Scientist: The target is a DUF2187 domain-containing protein from Loigolactobacillus: MAQSNHTAPEENEQSRRFTAGDQVQITKEQGIPDCIGTITKKYVNSALVKLEAGGKITPKIMEEINGRYVVSYRHLQKVQSEPENA

The starting antibody Fv, numbered sequentially along each chain, is: VH: EVQLVESGGGLVQPGGSLRLSCVASGLTLSSNPTSWVRQAPGKGLEWVSAITGYGDSTYYSDSVKGRFTISRDSSMNTLYLQMDSLRVEDTAVYFCARPRQAPSDDDDDDDLGKMYWGQGTLVTVSS VL: QSVVTQPPSVSAAPGQKVTISCSGGSFDDGDVMVSWYQQLPGTAPKLLIYDVNQRPSGIPDRFSGSKSGTSATLDITGLQTGDEADYYCGTYNLSKHVLVFGGGTKLTVL

In silico complex, binder last:
């Protein structure tokens, strides 16, 4: 089993906005169309997001990326989040 | 198996044009940024141009800006570089190169950022 | 900065160790993925190290990589004459989609 070097990052202000398991809206990510997904892993300035199929996320796109894509926090917003520490 | 295969190189006079192709198999170009990189004889690797995933954003080094055009045909899984107004200084082997932005395995992300290269195609610009 | 710098050449005797640096960026950023390539004359670059310190199958453990601060490094121990080549670092930023290469380092084994 290959060892991963993508260890859990130090938190910063952008990273603290999100937690693994959050449902997020992706916008303005140049690698994929606007879509919704769920964060599965966090990096320093980005997160690995499992995408929801549908809309512009076609079965072809899902197949090409194995359902997951790395997205900058700047392109993420929580979906229908409760007002918490805004 | 992942393969990137460049073609379209050849001998051309200064001021001429060539179009390079890079055909991918075993990976997709449409969801990942892809670059052209060149190496002049006896010189190092020089980034030339890049195109991002599904966005149409294109980027060029100053040395080729205005003369070269990168494009992609996702239906053919092919990257192109249109080279116009060629100069002797453009003589090089041209490679396509592609990092991985989406992990290949559901449980493993150790191949993120892994770079795949083609074998290159030679462009010679000589009068 | 988006530019990374390598020394143009390094040399050492067989059996010795060399270190090749790739500097000028923020390499503590966990979004920056570093790769190292070996290029023998007349061939395409061959992947030696990806994801900072991962070796593909067939690459001996004499080749190792690391990153810290403003630099990434490739260490080659137990130098062999067959290690004479050009060595390049390449960096990819996952969040920005930015790919940057160093200018290469010529290794001479004396």
């Amino acid at each position: 089993m290959a060892q991963s070097n993508h260890t859990a990052p130090e938190e910063n202000e952008q990273s603290r906005r999100f937690t693994a398991g959050d449902q997020v809206q992706i916008t303005k990510e140049q690698g994929i169309p606007d879509c919704i997904g769920t964060i599965t892993k966090k990096y320093v300035n980005s997160a690995l997001v499992k995408l929801e199929a549908g809309g512009k996320i076609t079965p072809k796109i899902m197949e090409e990326i194995n359902g997951r894509y790395v997205v900058s926090y700047r392109h993420l917003q929580k979906v229908q989040s409760e007002p918490e520490n805004a | 198996e992942v393969q990137l295969v460049e073609s379209g190189g050849g001998l051309v006079q200064p001021g001429g044009s060539l179009r390079l192709s890079c055909v991918a198999s075993g990976l997709t170009l449409s969801s990942n940024p892809t670059s052209w990189v060149r190496q002049a004889p006896g010189k190092g690797l020089e980034w030339v141009s890049a195109i991002t995933g599904y966005g149409d954003s294109t980027y060029y080094s100053d040395s080729v800006k205005g003369r070269f055009t990168i494009s992609r045909d996702s239906s053919m899984n092919t990257l192109y570089l249109q080279m116009d107004s060629l100069r002797v200084e453009d003589t090089a082997v041209y490679f396509c190169a592609r990092p991985r932005q989406a992990p290949s395995d559901d449980d493993d992300d150790d191949d993120l950022g892994k770079m795949y290269w083609g074998q290159g195609t030679l462009v010679t610009v000589s009068s | 900065q988006s530019v990374v710098t390598q020394p143009p050449s390094v040399s050492a005797a067989p059996g010795q160790k060399v270190t090749i640096s790739c500097s000028g960026g923020s390499f503590d950023d966990g979004d920056v993925m570093v790769s190292w390539y070996q290029q023998l004359p007349g061939t395409a670059p061959k992947l030696l190290i990806y994801d900072v310190n991962q070796r593909p199958s067939g690459i001996p453990d004499r080749f190792s990589g690391s990153k810290s601060g403003t630099s990434a490094t490739l260490d080659i121990t137990g130098l062999q004459t067959g290690d004479e080549a050009d060595y390049y670092c390449g960096t990819y930023n996952l969040s920005k989609h930015v790919l940057v290469f160093g200018g290469g380092t010529k290794l001479t084994v004396l």

Colleague: All structures and binding effects here are model predictions, and experiments might show something different.

Scientist: What does VH Asp110Phe + VL Asp31Ile do?

Colleague: Computed binding goes down. VL Asp31 hydrogen-bonds to the target's Ser46 and the backbone of Val44 and Asn45, which an isoleucine side chain cannot do. VH Asp110 only grazes the target. The candidate has no reliable pose, so the cause is uncertain.

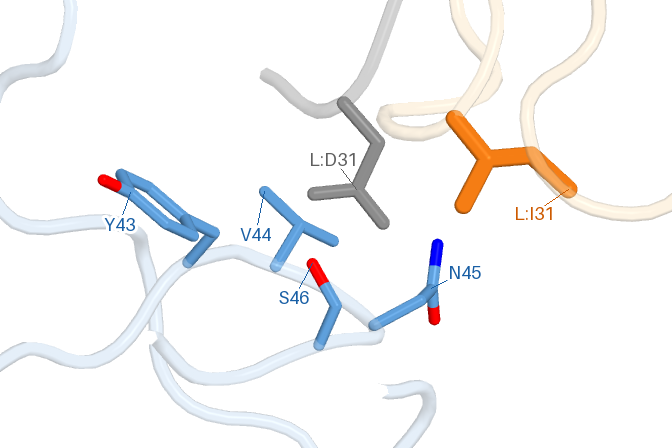
VL Asp31Ile near target Val44, Asn45 and Ser46, with the old side chain gray, the new orange and the target blue. Here and below, any dashes link polar atoms that lie close in one sampled model; a bond that most other predictions lack is treated as absent in the text.

Scientist: And VH Ser31Leu + Ser57Thr + Asp110Lys?

Colleague: The predicted effect is negative. The original serines hydrogen-bond to target Tyr69 and Gln30, respectively. Bulkier replacements might crowd those sites, but no dependable pose emerges to check.

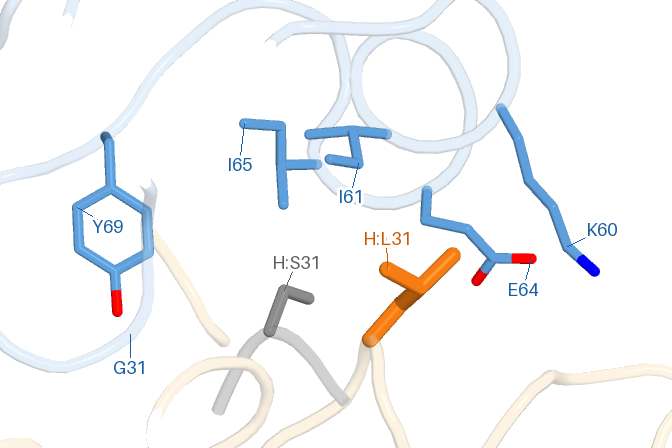
VH Ser31Leu near target Glu64, Ile65 and Tyr69.

Scientist: How about VH Ser57Gln + VL Asp31Arg?

Colleague: That is predicted to be harmful, again with the pose unresolved. Both lengthen hydrogen-bonding side chains, and arginine also reverses the charge facing target Val44 to Ser46. The parent sequence remains the starting one.

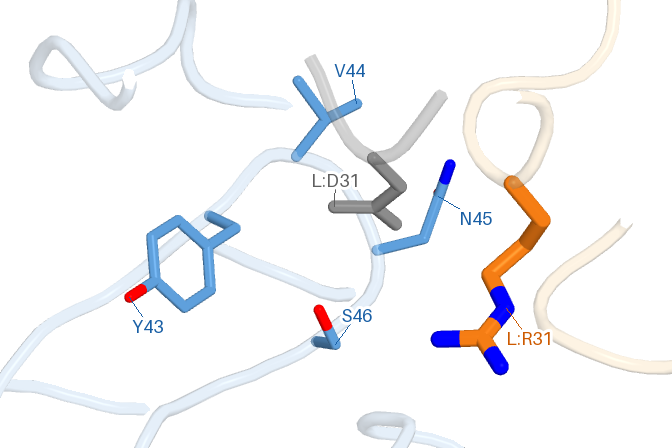
VL Asp31Arg near target Val44, Asn45 and Ser46.

Scientist: What about VH Gly55Arg + VL Lys96Leu?

Colleague: Computed binding goes up, and this candidate becomes the parent sequence. In CDR-H2, Arg55 keeps glycine's backbone bond to target Gln30, lies against Lys28 and Gln30, bonds to the Glu29 backbone and forms a salt bridge with Asp34. VL position 96 has no lasting contact either way, so arginine is the likelier contributor.

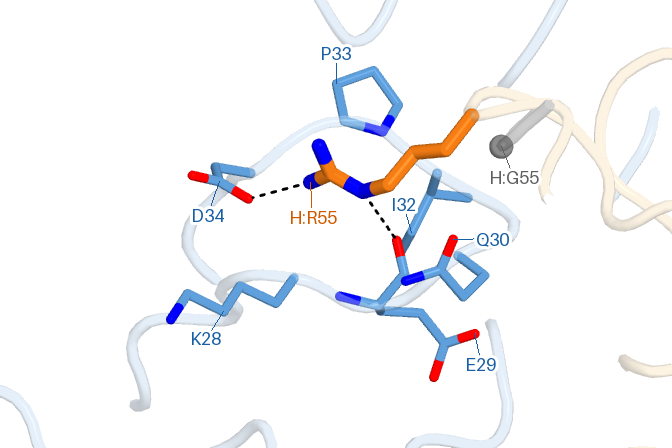
VH Gly55Arg near target Lys28, Glu29, Gln30 and Asp34.

Scientist: Then VH Ser31Ala + VL His97Lys?

Colleague: The predicted effect is positive, so both carry forward. Ala31 gives up serine's side-chain bond to target Glu64 but keeps the backbone bonds to Glu64 and Tyr69, while neighboring VH Asn32 gains one to Glu64. In CDR-L3, Lys97 replaces histidine's hydrogen bond to target Glu29 with a salt bridge and rests against Tyr69. Its positive tip and long hydrocarbon stem plausibly suit that pair.

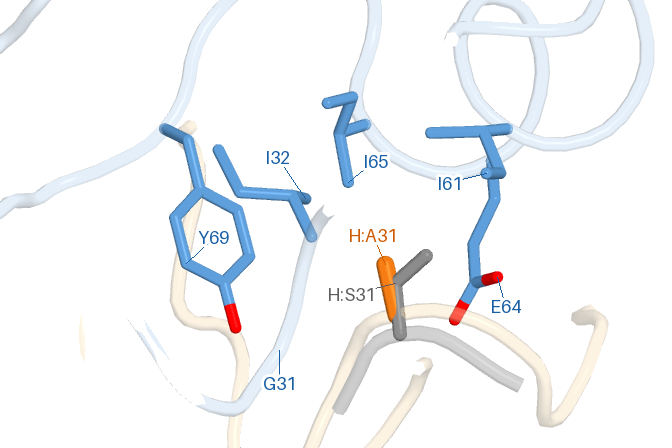
VH Ser31Ala near target Glu64 and Tyr69.

Scientist: What happens with VH Thr28Tyr + Ser30Asn + Thr52Trp?

Colleague: Computed binding falls. Tyr28 spreads onto target Lys60 and Ile61, and Trp52 onto Gly31, but the side-chain bonds from VH positions 28 and 30 to Glu64 disappear. VH Tyr54 and Arg55 also lose hydrogen bonds. Extra bulk seems a poor trade for these polar contacts.

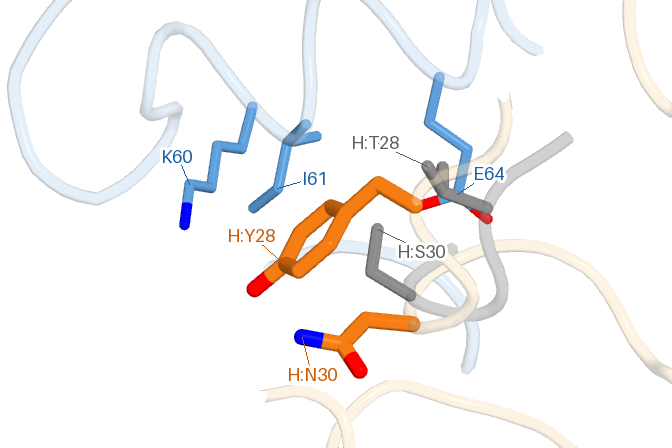
VH Thr28Tyr + Ser30Asn near target Lys60, Ile61 and Glu64.

Scientist: And VH Ala102Ser + VL Val52Asp?

Colleague: The predicted effect is strongly negative. VH Ala102 sits against target Ile65 and VL Val52 against Asn5, and the polar replacements keep neither contact. The pose moves, and VH Arg98 loses its salt bridge to Glu64. Both spots may prefer nonpolar side chains.

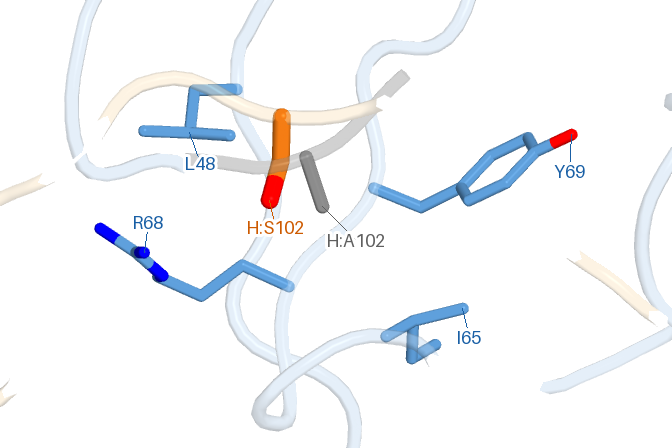
VH Ala102Ser near target Leu48, Ile65 and Arg68.

Scientist: What of VH Arg55Gly + Gln101Leu + VL Lys97His?

Colleague: Computed binding drops sharply. The two reversions remove the salt bridges to target Asp34 and Glu29. Leu101 still touches Tyr69 but lacks glutamine's side-chain bond to the Val70 backbone. The binder shifts, and CDR-H1 loses backbone bonds to Glu64. This fits a role for the positive charges without isolating it.

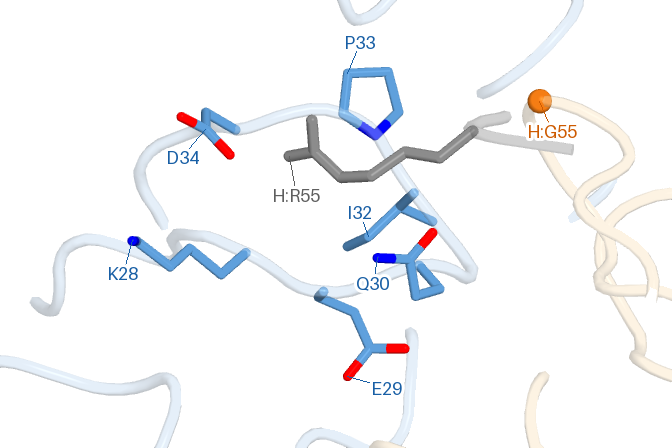
VH Arg55Gly near target Lys28, Glu29, Gln30 and Asp34.

Scientist: Suppose the substitutions are VH Ser57Tyr + Gln101Leu?

Colleague: They are predicted to be harmful. Tyr57 leans on target Gln30 instead of hydrogen-bonding to it, while Leu101 loses Tyr69 and only brushes Val70. An amide can pair with exposed backbone, which may be why glutamine suits this position.

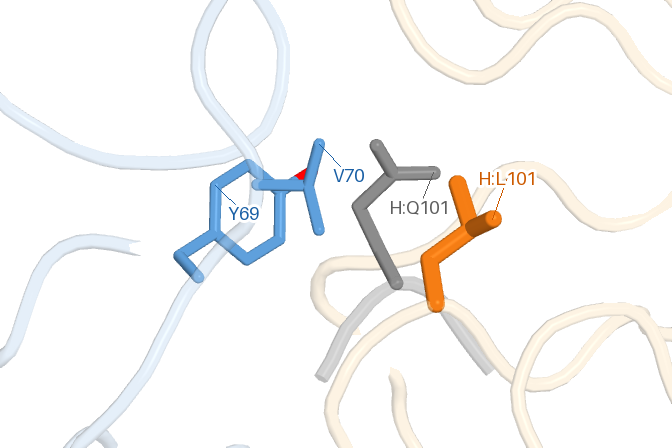
VH Gln101Leu near target Tyr69 and Val70.

Scientist: How does VH Pro103Leu + VL Ser95Ala fare?

Colleague: Computed binding goes down. Leu103 keeps proline's contact with target Leu48 and adds a backbone bond to Arg68, and Ala95 settles against Asn45. However, VH Gln101 loses its backbone pairing with Val70, and VH Leu112 leaves Tyr43. Proline's rigidity may help shape CDR-H3.

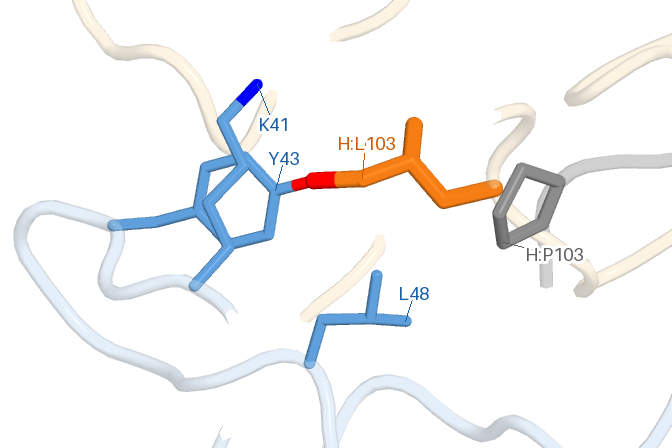
VH Pro103Leu near target Lys41, Tyr43 and Leu48.

Scientist: And VL Gly30Leu + Ser95Gln?

Colleague: The predicted effect is negative. Where the small residues hardly touch the target, Leu30 reaches Gln14 and Ser72, and Gln95 reaches Lys28, Gln30 and His75. But the pose changes, and VH Thr28 and Asn32 lose contacts with Glu64, which may outweigh those gains.

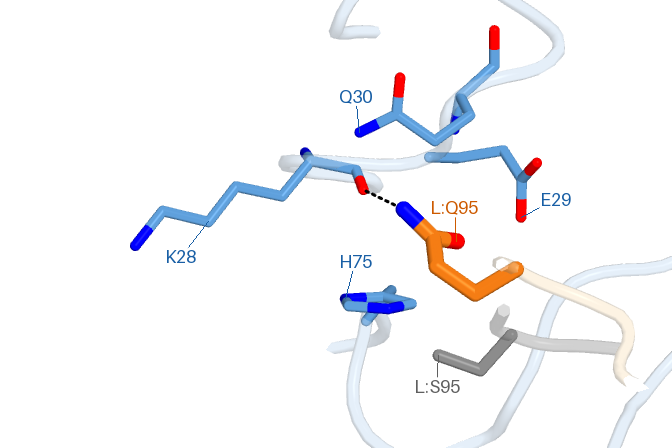
VL Ser95Gln near target Lys28, Gln30 and His75.

Scientist: What about VH Ala31Ser + VL Leu94Ile?

Colleague: This candidate lowers computed binding. Ser31 regains its side-chain bond to target Glu64, and Ile94 sits closer against Val70. Meanwhile VH Asn32 loses its backbone bond to Glu64, and VH Gln101 its bonds to Val70. Each local gain seems to cost a nearby contact.

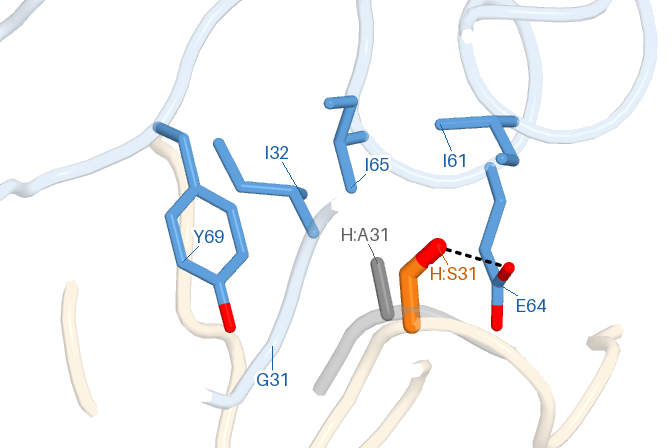
VH Ala31Ser near target Glu64 and Tyr69.

Scientist: Then VH Thr52Ile + Leu112Phe?

Colleague: The pair is predicted to be harmful. Ile52 largely loses threonine's contact with target Gln30. Leu112 nestles against Tyr43 and Val70, whereas Phe112 lies by Asn66, and VH Arg98 loses its bridge to Glu64. The ring may not fit leucine's hydrophobic spot.

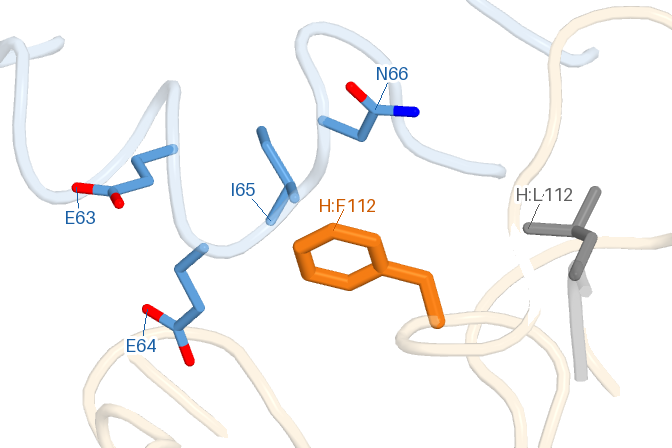
VH Leu112Phe near target Glu64, Ile65 and Asn66.

Scientist: And VH Pro103Ile + VL Asn53Gln?

Colleague: Computed binding declines. Ile103 trades contact with target Leu48 for backbone bonds to Asn66 and Arg68, and VH Asp109 lets go of Lys41 and Tyr43. VL position 53 has no stable contact either way. As with leucine at VH 103, the Gln101 backbone pairing with Val70 disappears, again suggesting that proline organizes the loop.

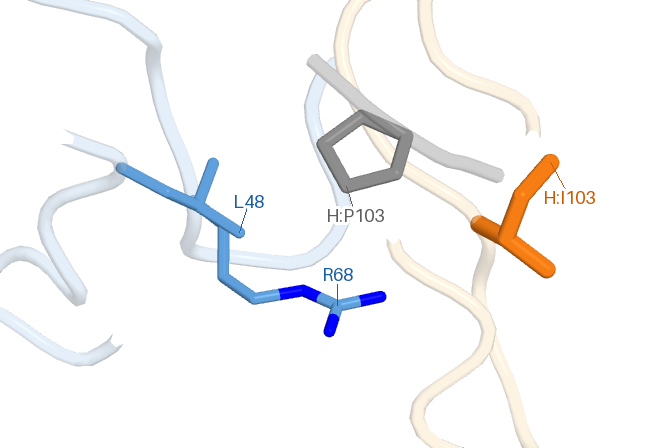
VH Pro103Ile near target Leu48 and Arg68.

Scientist: What does VH Tyr54Asp + VL Asp51Thr + Asn53Val do?

Colleague: It is predicted to be helpful and becomes the parent sequence. None of the new residues holds a contact: VH position 54 leaves target Gly31, Ile32 and Pro33, VL position 51 leaves Asn5 and His6, and VH Arg55 loses contacts too. VL Asp29, Asp31 and Lys97 gain bonds to Asn45, Ser46 and Gln30, respectively, but the contacts do not really explain the improvement.

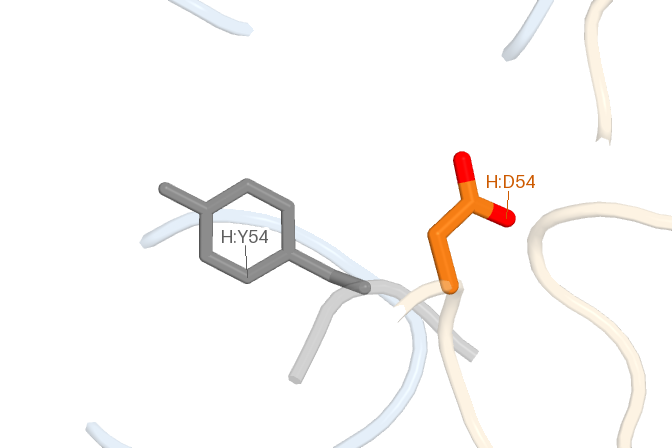
VH Tyr54Asp, with no target residue close enough to be drawn.

Scientist: And VH Asp54Tyr + Asp106Gly?

Colleague: Computed binding goes up, and both substitutions are kept. The restored tyrosine covers target Ile32 and Pro33, a natural surface for an aromatic ring, and pairs with the Gln30 and Gly31 backbone. VH Arg55 recovers its bonds to Glu29 and Gln30. Gly106 gives up aspartate's bonds to Asn66 and Arg68, so the CDR-H2 recovery is the likelier explanation.

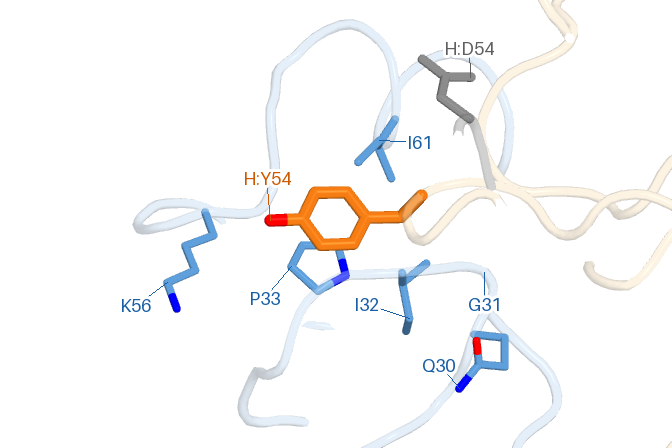
VH Asp54Tyr near target Gln30, Gly31, Ile32 and Pro33.

Scientist: How about VH Tyr54Phe + Arg55Tyr + Gly106Leu?

Colleague: The predicted effect is large and negative. Phe54 loses target Gly31 and Ile32. Tyr55 only rests on Gln30, without arginine's hydrogen bonds or its salt bridge to Asp34. Leu106 adds contacts with Asn66 and Arg68, but VH Asp107 leaves Thr40, and VH Arg98 loses its bridge to Glu64.

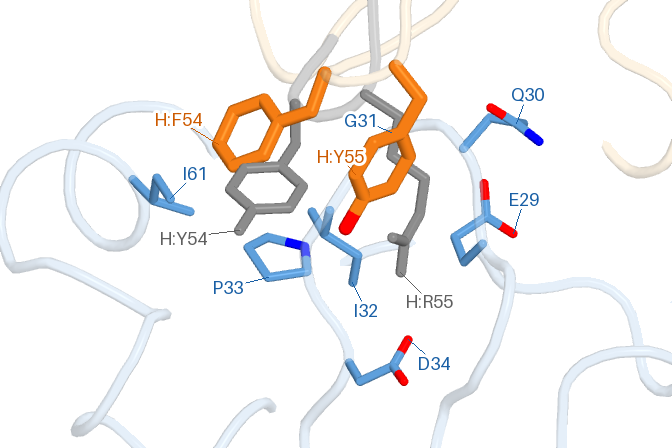
VH Arg55Tyr + Tyr54Phe near target Gln30, Ile32, Pro33 and Asp34.

Scientist: Which design comes out best overall?

Colleague: The one carrying VH Ser31Ala + Gly55Arg + Asp106Gly and VL Asp51Thr + Asn53Val + Lys96Leu + His97Lys. Its computed binding is far above the start's, and its modelled interface is confident: VH: EVQLVESGGGLVQPGGSLRLSCVASGLTLSANPTSWVRQAPGKGLEWVSAITGYRDSTYYSDSVKGRFTISRDSSMNTLYLQMDSLRVEDTAVYFCARPRQAPSDGDDDDDLGKMYWGQGTLVTVSS VL: QSVVTQPPSVSAAPGQKVTISCSGGSFDDGDVMVSWYQQLPGTAPKLLIYTVVQRPSGIPDRFSGSKSGTSATLDITGLQTGDEADYYCGTYNLSLKVLVFGGGTKLTVL

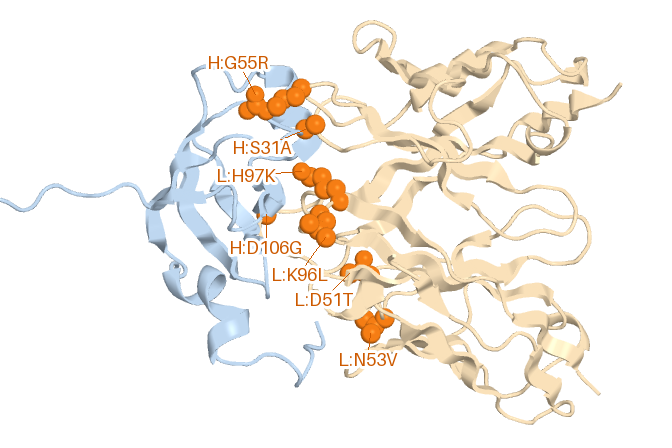
The final complex, with the target pale blue, the binder pale orange and side chains that differ from the start as orange spheres.

Scientist: So what does this target want from a binder?

Colleague: The predictions favor long, positive side chains at VH 55 and VL 97, facing target Asp34 and Glu29, with tyrosine at VH 54 over Ile32 and Pro33. Target Glu64 is held by VH Ser30, Asn32 and Arg98, alongside a small residue at VH 31.

In CDR-H3, they favor Gln101 against the target's Val70 backbone, nonpolar Ala102, Pro103 and Leu112 against Ile65, Leu48 and Tyr43, and acidic Asp107 and Asp109 facing Arg68 and Lys41. Short polar residues suit VH 57, by target Gln30, and VL 31, along Val44 to Ser46.

They disfavor trading these polar contacts for bulk, replacing the proline, or adding contacts at the cost of the hold on Glu64 and Val70. Since every candidate combines substitutions, each single-position preference remains an inference.